Student: The target is a 2Fe-2S ferredoxin-type domain-containing protein from Gammaproteobacteria, with this sequence: MRFAESGIAASVALGSNLNEAALEVGVHIPKVCGIGICGACRVQLVSGSVNMMHNGGISDEEIAKGYVLSCCSEVTGDLEVEC

The starting antibody Fv, numbered sequentially along its heavy (H:) and light (L:) chains, is: VH: QVQLQESGPGLVKPSETLSLTCTVSGGSISDSNYLWGWIRQPPGKGLEWIGSIDSSGDADYNPSLKSRVTISVDTSKNQFSLKMNSMTAADTAVYYCARGNAPTEDGNIVKVSRYFDYWGQGTLVTVSS VL: QSALTQPPSVSGAPGQRVAISCTGSSANIRYGHTVHWYQQLPRTAPKLLIYGSSNRPSGVPDRFSGSQSGTSASLVITGLQPEDEADYFCQSRDSSERTFVFGTGTKVTVL

The predicted pose of the binder on its target:
Amino acid sequence: MRFAESGIAASVALGSNLNEAALEVGVHIPKVCGIGICGACRVQLVSGSVNMMHNGGISDEEIAKGYVLSCCSEVTGDLEVEC
Amino acid sequence: QVQLQESGPGLVKPSETLSLTCTVSGGSISDSNYLWGWIRQPPGKGLEWIGSIDSSGDADYNPSLKSRVTISVDTSKNQFSLKMNSMTAADTAVYYCARGNAPTEDGNIVKVSRYFDYWGQGTLVTVSS
Amino acid sequence: QSALTQPPSVSGAPGQRVAISCTGSSANIRYGHTVHWYQQLPRTAPKLLIYGSSNRPSGVPDRFSGSQSGTSASLVITGLQPEDEADYFCQSRDSSERTFVFGTGTKVTVL
């Protein structure tokens, strides 16, 4: 896993929560509701993939541009996020 | 297997408009999983991304070229096109069309890949009076 | 628009290891983005060589490897072969400008 703005790289287990994995290495991604409704934890996925189970906090247009909700996204392989 | 082929004039006079077409075969330009790009290479020099367009007709452009570039799609012909106005000798290059990946969603899986996997053979465009 | 910086050339004897660096060259391009690599044999179109910093497409020999650390990416060719003589380009994305950026290119010469 790689955090493009901070320049931090970390090894994380598959299925790890993206927001929690970032916090463990000192990268803060905002979070309010934590369940995929409010959209506060939105980050851009620069490359790779996640398994995202949201509750309406992100639009199809945002997903088509590569945004995901980190608080309800699980790591599925090597990835890079904009943060 | 997807194949891309550039077509258009090899010679353009200064100040005129370049018009190129890329014909896609073995795949559909309407497939929302893909982006369709134009890249150029001046003789003996590196690659420069010109712009790309998605299946819905939404285009992004290199900021240094944006004022004179238009990319469009023709879904009925399975083609996408480049127009570049106000050509100069500095625009002499091999012009490539290429397929890139768009962000995709399959069930709950969101995937992003931002590279060009299939390229046309390229067409030389010379700007000369 | 700024390009990613690569050495203009590298060389090695057959069987040796060469490495090509790729770094961001301006304040408007954040280096550290995922880097892809292309091989361009003489008088041919570029061909995807490495994607997602380290993945090889089917048909690319395992002597080609990519890595990314800190603010730079690297393409390594081990067991250098005469057919590896080509130009190599890195490519990344500048998310602040929503653009694609290529490296300046590196010519690999096999001695």
């Amino acid at each position: 896993m790689r955090f493009a703005e901070s320049g931090i790289a970390a090894s994380v287990a598959l299925g790890s929560n993206l927001n929690e994995a970032a916090l463990e290495v000192g990268v803060h991604i905002p979070k309010v509701c934590g369940i995929g409704i409010c959209g506060a934890c939105r980050v851009q996925l620069v490359s790779g993939s996640v398994n995202m189970m949201h509750n309406g906090g992100i639009s199809d247009e945002e997903i088509a541009k590569g945004y995901v909700l980190s608080c309800c996204s699980e790591v599925t392989g090597d990835l890079e996020v904009e943060c | 297997q997807v194949q891309l082929q550039e077509s258009g004039p090899g010679l353009v006079k200064p100040s005129e408009t370049l018009s190129l077409t890329c014909t896609v075969s073995g795949g559909s330009i309407s497939d929302s999983n893909y982006l369709w790009g134009w890249i150029r290479q001046p003789p003996g020099k590196g690659l420069e991304w010109i712009g790309s367009i998605d299946s819905s007709g939404d285009a992004d452009y290199n900021p240094s070229l944006k004022s004179r570039v238009t990319i469009s799609v023709d879904t009925s012909k399975n083609q996408f096109s480049l127009k570049m106005n106000s050509m100069t000798a500095a625009d002499t290059a091999v012009y490539y069309c290429a397929r890139g990946n768009a962000p995709t969603e399959d069930g709950n899986i969101v995937k992003v890949s931002r590279y060009f996997d299939y390229w046309g053979q390229g067409t030389l465009v010379t700007v000369s009076s | 628009q700024s390009a990613l910086t690569q050495p203009p050339s590298v060389s090695g004897a057959p069987g040796q290891r060469v490495a090509i660096s790729c770094t961001g060259s301006s304040a408007n391009i954040r280096y550290g983005h995922t880097v892809h690599w292309y091989q361009q044999l003489p008088r041919t179109a570029p061909k995807l060589l490495i994607y997602g910093s380290s993945n090889r497409p089917s048909g690319v020999p395992d002597r080609f490897s990519g890595s990314q650390s800190g603010t730079s990416a690297s393409l390594v060719i081990t067991g250098l072969q005469p057919e590896d003589e080509a130009d190599y380009f890195c490519q990344s994305r500048d998310s602040s400008e929503r653009t694609f950026v290529f490296g300046t290119g590196t010519k690999v010469t096999v001695l």

Tutor: All structures here are computed, and each effect on binding is judged from a modelled interface rather than measured.

Student: What does L:H33->R do in the first trial?

Tutor: It gives a poorer predicted binder. The histidine, in CDR-L1, rests against the target's V46. With arginine, the antibody has no reliably modelled placement, so there are no new contacts to explain the drop. The starting design remains the baseline.

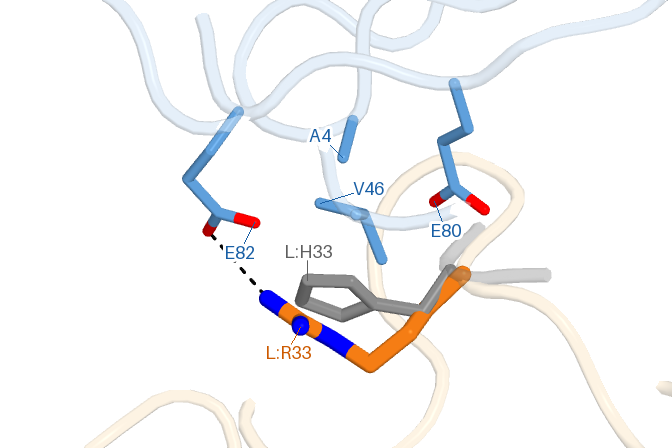
L:H33->R near target A4, V46, E80 and E82, with the old side chain gray, the new one orange and the target's residues blue. Dashes in these pictures mark polar contacts in a single prediction; only those that persist from model to model count as bonds in the text.

Student: What about H:N108->V, in CDR-H3?

Tutor: That is predicted to be damaging, and it is dropped. The asparagine forms a backbone-to-backbone hydrogen bond with target M52 and touches M53, while the valine variant's position is uncertain. Valine could make the same bond in principle, but asparagine adopts turn conformations more readily, which may matter to this loop.

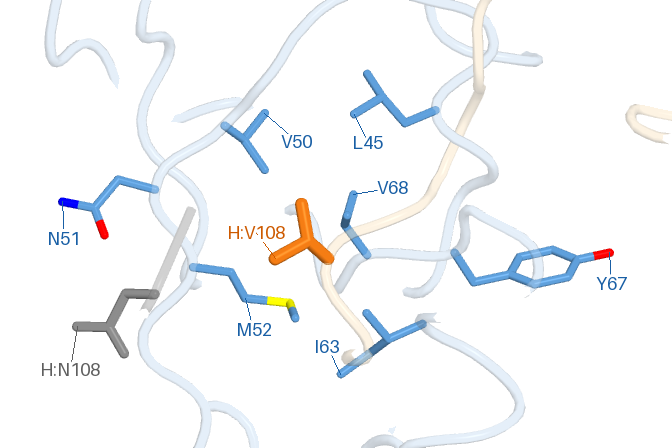
H:N108->V laid onto the baseline's pose, near target V50, N51, M52 and I63.

Student: And next door, H:I109->P?

Tutor: We expect a weaker binder and keep isoleucine, which lies against target N51. No dependable arrangement emerges with proline. It falls between H:N108 and H:V110, which both bond to the target's backbone, so its rigid ring may disturb their alignment.

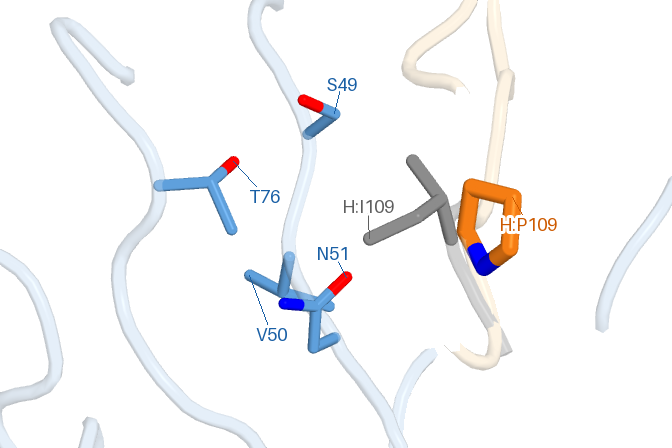
H:I109->P beside target S49, V50, N51 and T76.

Student: How does H:N108->L fare?

Tutor: It is a poorer predicted binder, so the baseline stands. The asparagine's contacts with target M52 and M53 again give way to an uncertain complex. Leucine lacks valine's branch near the backbone, so that branch cannot be the whole explanation. The position may need a small, polar, turn-friendly residue.

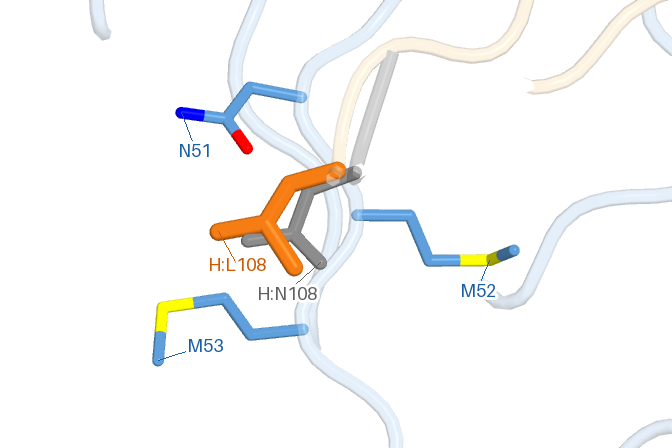
H:N108->L near target N51, M52 and M53.

Student: What happens with H:E105->Y, also in CDR-H3?

Tutor: This is expected to be a much stronger binder, and it becomes the baseline. Glutamate touches the target's helical I63 but puts a negative charge near its D60. Tyrosine keeps the I63 contact, adds packing against target M52 and H54, and hydrogen-bonds to the M52 backbone. The gain probably combines relief from repulsion with a broad ring that covers the patch and offers a hydroxyl.

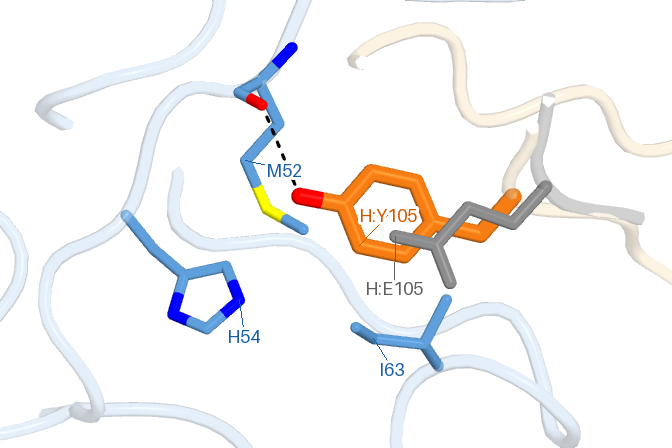
H:E105->Y among target M52, H54 and I63.

Student: On that baseline, what does L:H33->R + L:F100->Y do?

Tutor: The pair is predicted to be advantageous, and both edits carry forward. In this baseline the histidine touches and hydrogen-bonds to target E80. Arginine gives up those bonds, stays against E80 and forms a salt bridge with E82, while H:R114 loses its packing on target V46. Position L:100, in CDR-L3, has no consistent target contact with either residue.

A long positive side chain plausibly suits these two glutamates. But arginine alone fared worse in the starting design, and both its background and its partner edit differ here, so we cannot assign the credit.

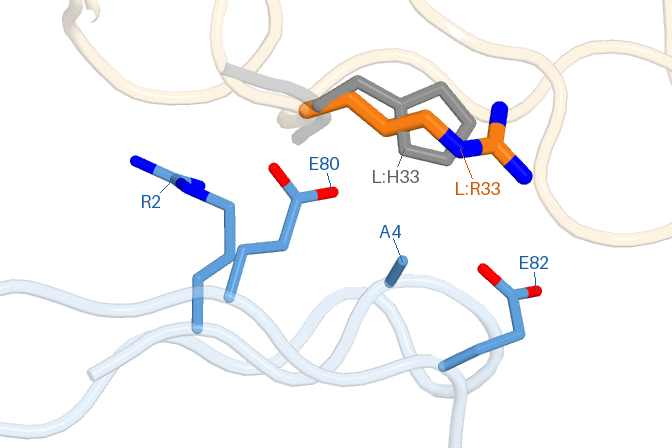
L:H33->R near target R2, A4, E80 and E82.

Student: Suppose we take H:R114->S + L:R33->H?

Tutor: The result is a poorer predicted binder, so both arginines stay. H:R114, in CDR-H3, hydrogen-bonds to the backbone of target V46, whereas serine makes no lasting contact. The restored histidine touches target A4 and E80 and bonds to E80 through the backbone, but loses the E82 salt bridge. New bridges from L:R30 to target E5 and E82 apparently do not compensate. Either edit could be responsible.

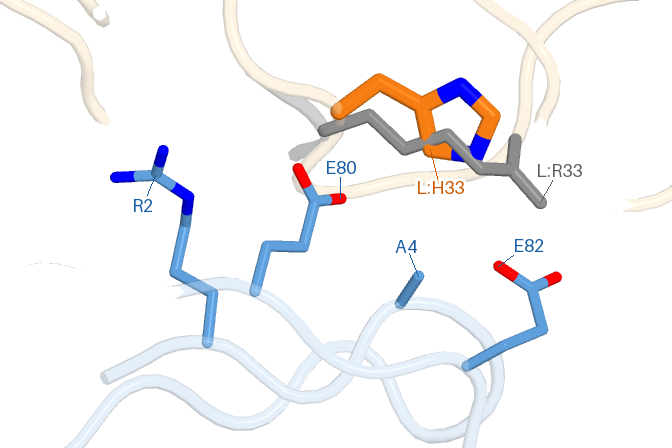
L:R33->H near target R2, A4, E80 and E82.

Student: What is the effect of L:R30->A by itself?

Tutor: Binding is expected to weaken, and the edit is discarded. This CDR-L1 arginine lies against E5 in a target loop and hydrogen-bonds to its backbone. Alanine does neither, although L:Y31 picks up contact with E5. The arginine's reach and hydrogen bonding seem useful here.

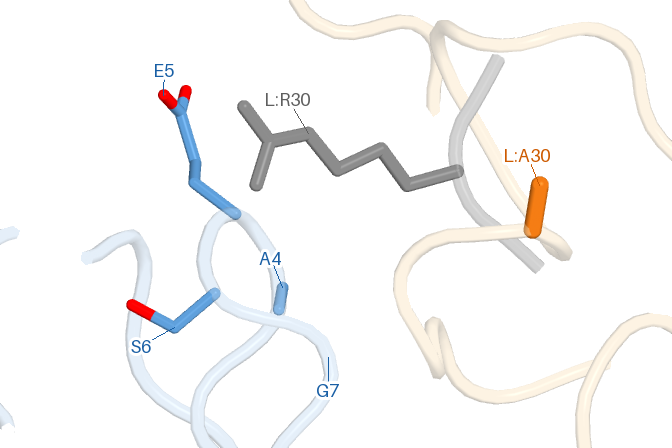
L:R30->A beside target A4, E5, S6 and G7.

Student: And L:R98->T, in CDR-L3?

Tutor: It is predicted to be tolerated, with about the same outcome, and the baseline is unchanged. Neither residue engages the target consistently, and elsewhere the framework residue L:Q68 gains contact with target R2. The arginine sits near the like-charged K65 of the target in the starting design, but removing its charge now brings no evident benefit.

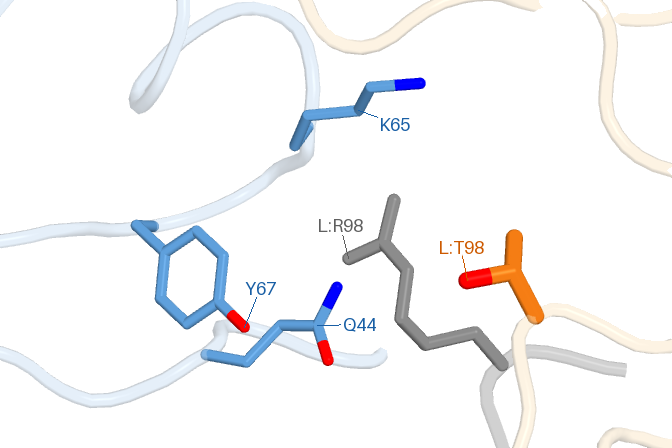
L:R98->T near target Q44, K65 and Y67.

Student: What comes of H:Y105->R + L:R30->K?

Tutor: Together they are predicted to be damaging, and neither is kept. Arginine at H:105 forms a salt bridge with target D60 and still touches I63, but loses tyrosine's packing on M52 and H54 and its backbone hydrogen bond. Lysine at L:30 touches target G7 in place of the E5 contacts. The costs cannot be separated, but a new salt bridge does not guarantee a better design.

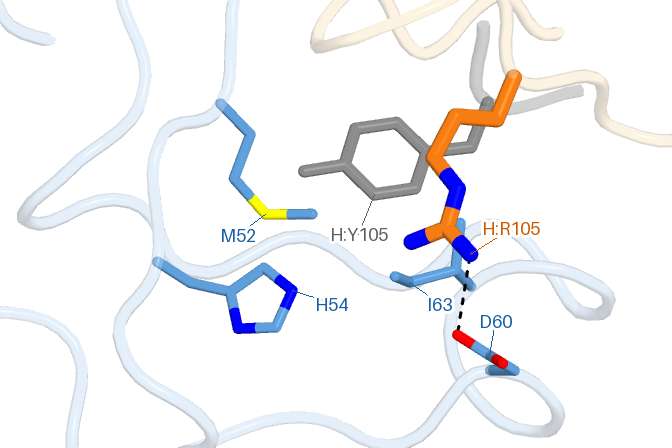
H:Y105->R near target M52, H54, D60 and I63.

Student: How about L:G32->L, in CDR-L1?

Tutor: That is a better predicted binder and the new baseline. Glycine and leucine both hydrogen-bond through their backbone to target R2. Nearby, L:R33 gains contact with target V46 while H:V112 loses it. These contacts do not clearly explain the improvement. Leucine may steady the loop by restricting its flexibility.

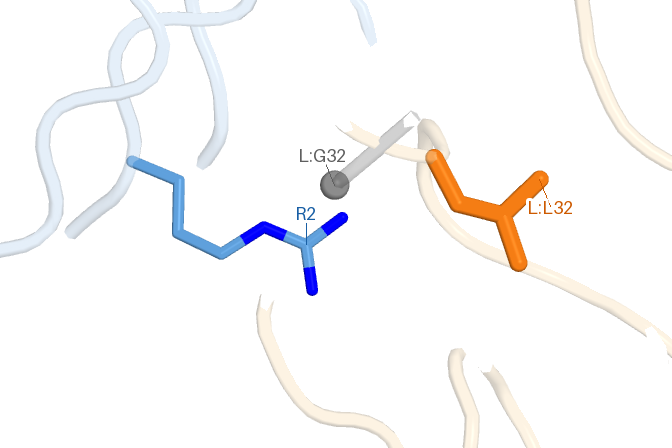
L:G32->L beside target R2.

Student: What does H:N108->D + H:V110->N give?

Tutor: A far weaker binder is expected, with no trustworthy placement on the target, so the pair is rejected. In the baseline, H:N108 and H:V110 pair with the backbone of target M52 and V50, along a strand. The valine also nestles against target M52, I63 and V68. A polar asparagine probably suits that greasy patch poorly, though the new charge at H:108 could also contribute.

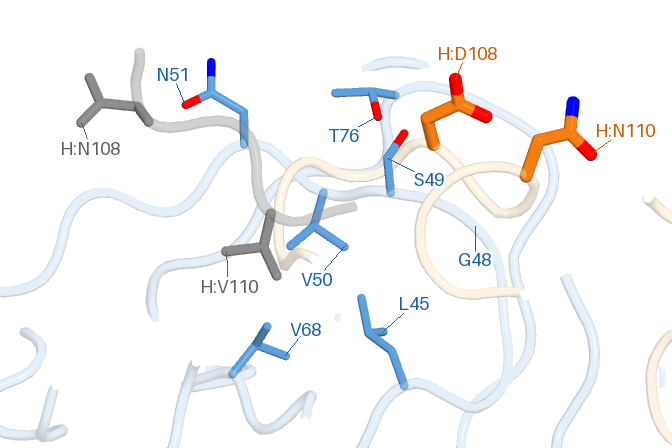
H:N108->D + H:V110->N laid onto the baseline's pose, near target L45, V50, N51 and V68.

Student: And H:I109->K + L:R93->S?

Tutor: This makes a poorer predicted binder, and the baseline holds. Lysine touches target S49 where isoleucine touches N51. In CDR-L3, L:R93 hydrogen-bonds to target Q44 and forms a salt bridge with E82, and serine keeps neither. L:S95 picks up Q44, L:R33 shifts its packing from E80 to E82, and L:Y31 leaves target G7. Losing the arginine's interactions is a plausible cause, but the lysine is not cleared.

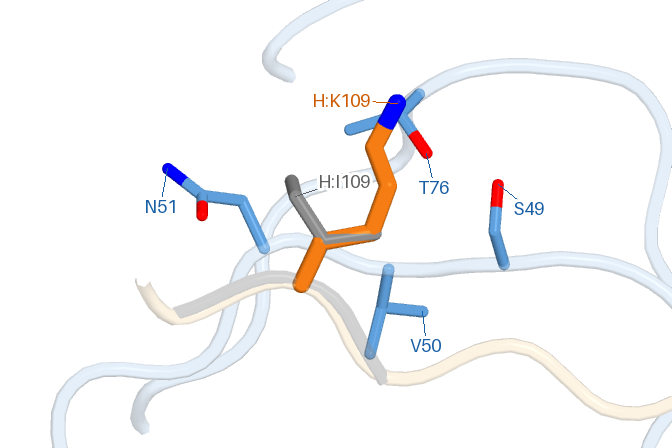
H:I109->K beside target S49, V50, N51 and T76.

Student: What if we apply H:Y105->E?

Tutor: It is predicted to be severely damaging, so tyrosine stays. Glutamate retains the contact with target I63, but loses those with M52 and H54 and again approaches the negative D60. H:N108 gains some packing on M52, apparently too little to help. This single reversal shows that the preference for tyrosine persists after the light-chain edits.

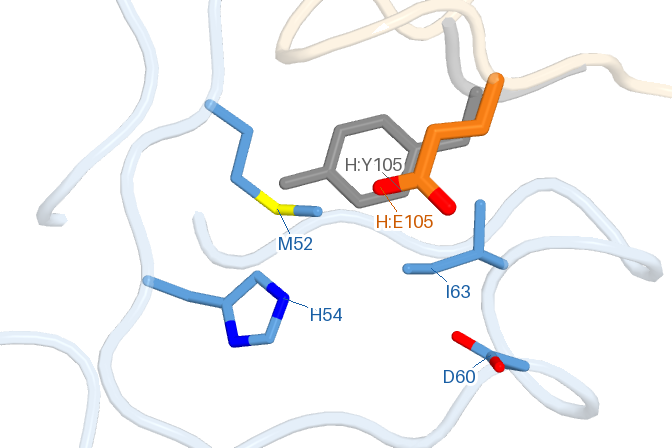
H:Y105->E near target M52, H54, D60 and I63.

Student: How does L:Y31->R turn out?

Tutor: Predicted binding is essentially unchanged, and the edit is not adopted. The CDR-L1 tyrosine touches target G7, and arginine touches both G7 and A4. Neither forms a hydrogen bond or salt bridge with the target, which suggests a permissive position.

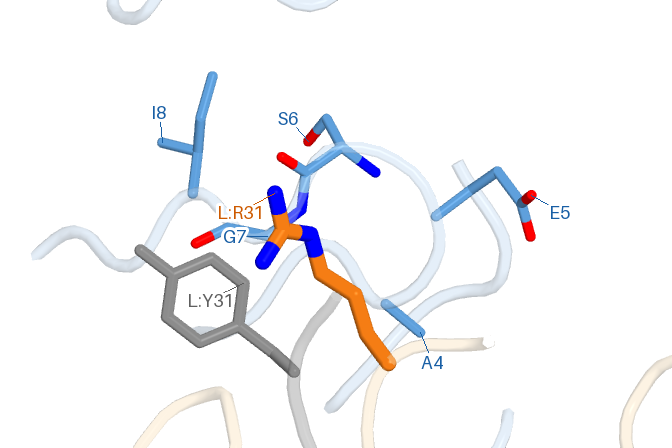
L:Y31->R along target A4, E5, S6, G7 and I8.

Student: What about L:T34->D?

Tutor: The variant is expected to be a weaker binder and is set aside. Threonine hydrogen-bonds to target S47 and E80, with a further backbone bond to E80. Aspartate merely touches S47, and its charge is probably unwelcome beside E80. Packing shifts elsewhere, and two more hydrogen bonds disappear, from H:R114 to target L45 and from L:L32 to target R2.

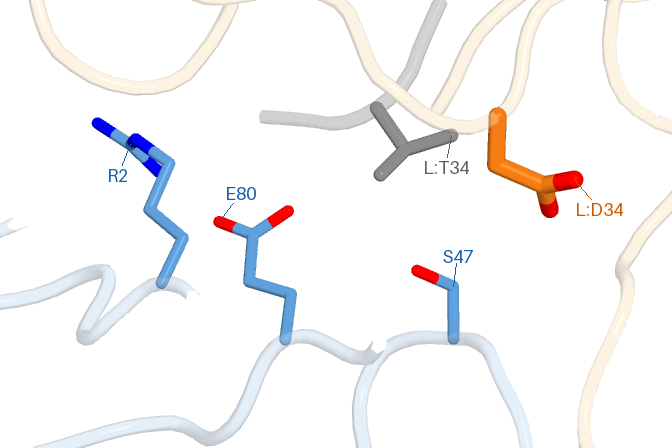
L:T34->D near target R2, S47 and E80.

Student: And L:R33->N + L:T34->Y?

Tutor: That is a much poorer predicted binder, and neither edit is retained. Asparagine touches and hydrogen-bonds to target E80, but lacks arginine's E82 salt bridge and its contacts with A4 and V46, though H:V112 regains V46. Tyrosine lies against target R2 and E80 without any of threonine's hydrogen bonds. Lost charge and added bulk could both matter.

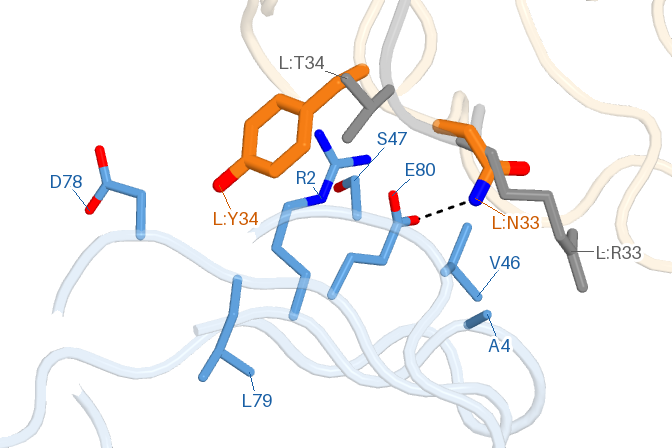
L:R33->N + L:T34->Y near target R2, A4, V46, S47 and E80.

Student: Which design is best overall?

Tutor: The one carrying H:E105->Y + L:G32->L + L:H33->R + L:F100->Y. It is expected to be a far stronger binder than the start, and its interface is modelled with confidence. Its sequence is: VH: QVQLQESGPGLVKPSETLSLTCTVSGGSISDSNYLWGWIRQPPGKGLEWIGSIDSSGDADYNPSLKSRVTISVDTSKNQFSLKMNSMTAADTAVYYCARGNAPTYDGNIVKVSRYFDYWGQGTLVTVSS VL: QSALTQPPSVSGAPGQRVAISCTGSSANIRYLRTVHWYQQLPRTAPKLLIYGSSNRPSGVPDRFSGSQSGTSASLVITGLQPEDEADYFCQSRDSSERTYVFGTGTKVTVL

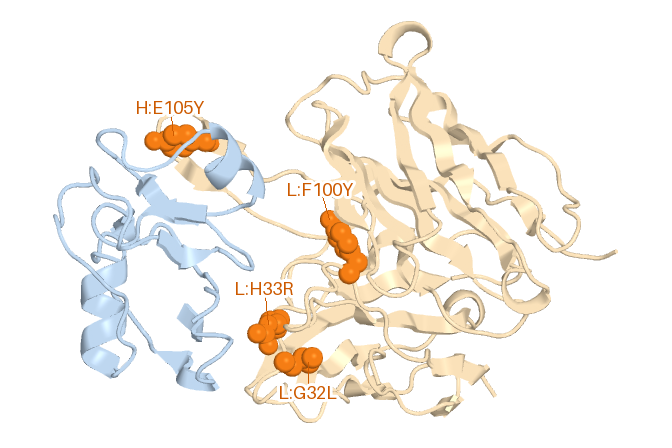
The final complex, with the target pale blue, the binder pale orange and side chains that differ from the start as orange spheres.

Student: So what does this target want from a binder?

Tutor: The predictions favor a CDR-H3 that pairs its backbone with target M52, V50 and G48 through H:N108, H:V110 and H:V112, with the valines covering hydrophobic surface. The clearest side-chain preference is tyrosine at H:105, against target M52, H54 and I63.

On the light chain, they favor a small hydroxyl-bearing residue at L:34 for target S47 and E80, arginine at L:30 and leucine at L:32. Arginines at L:33 and L:93, facing target E82, and at H:114, facing the L45 and V46 backbone, also look useful, though that rests on paired edits. L:31 and L:98 each tolerate the one change tried.

The predictions argue against acidic residues at H:105 and L:34, valine or leucine at H:108, and proline at H:109. Less certainly, they also discourage a polar residue at H:110 and a bulky one at L:34.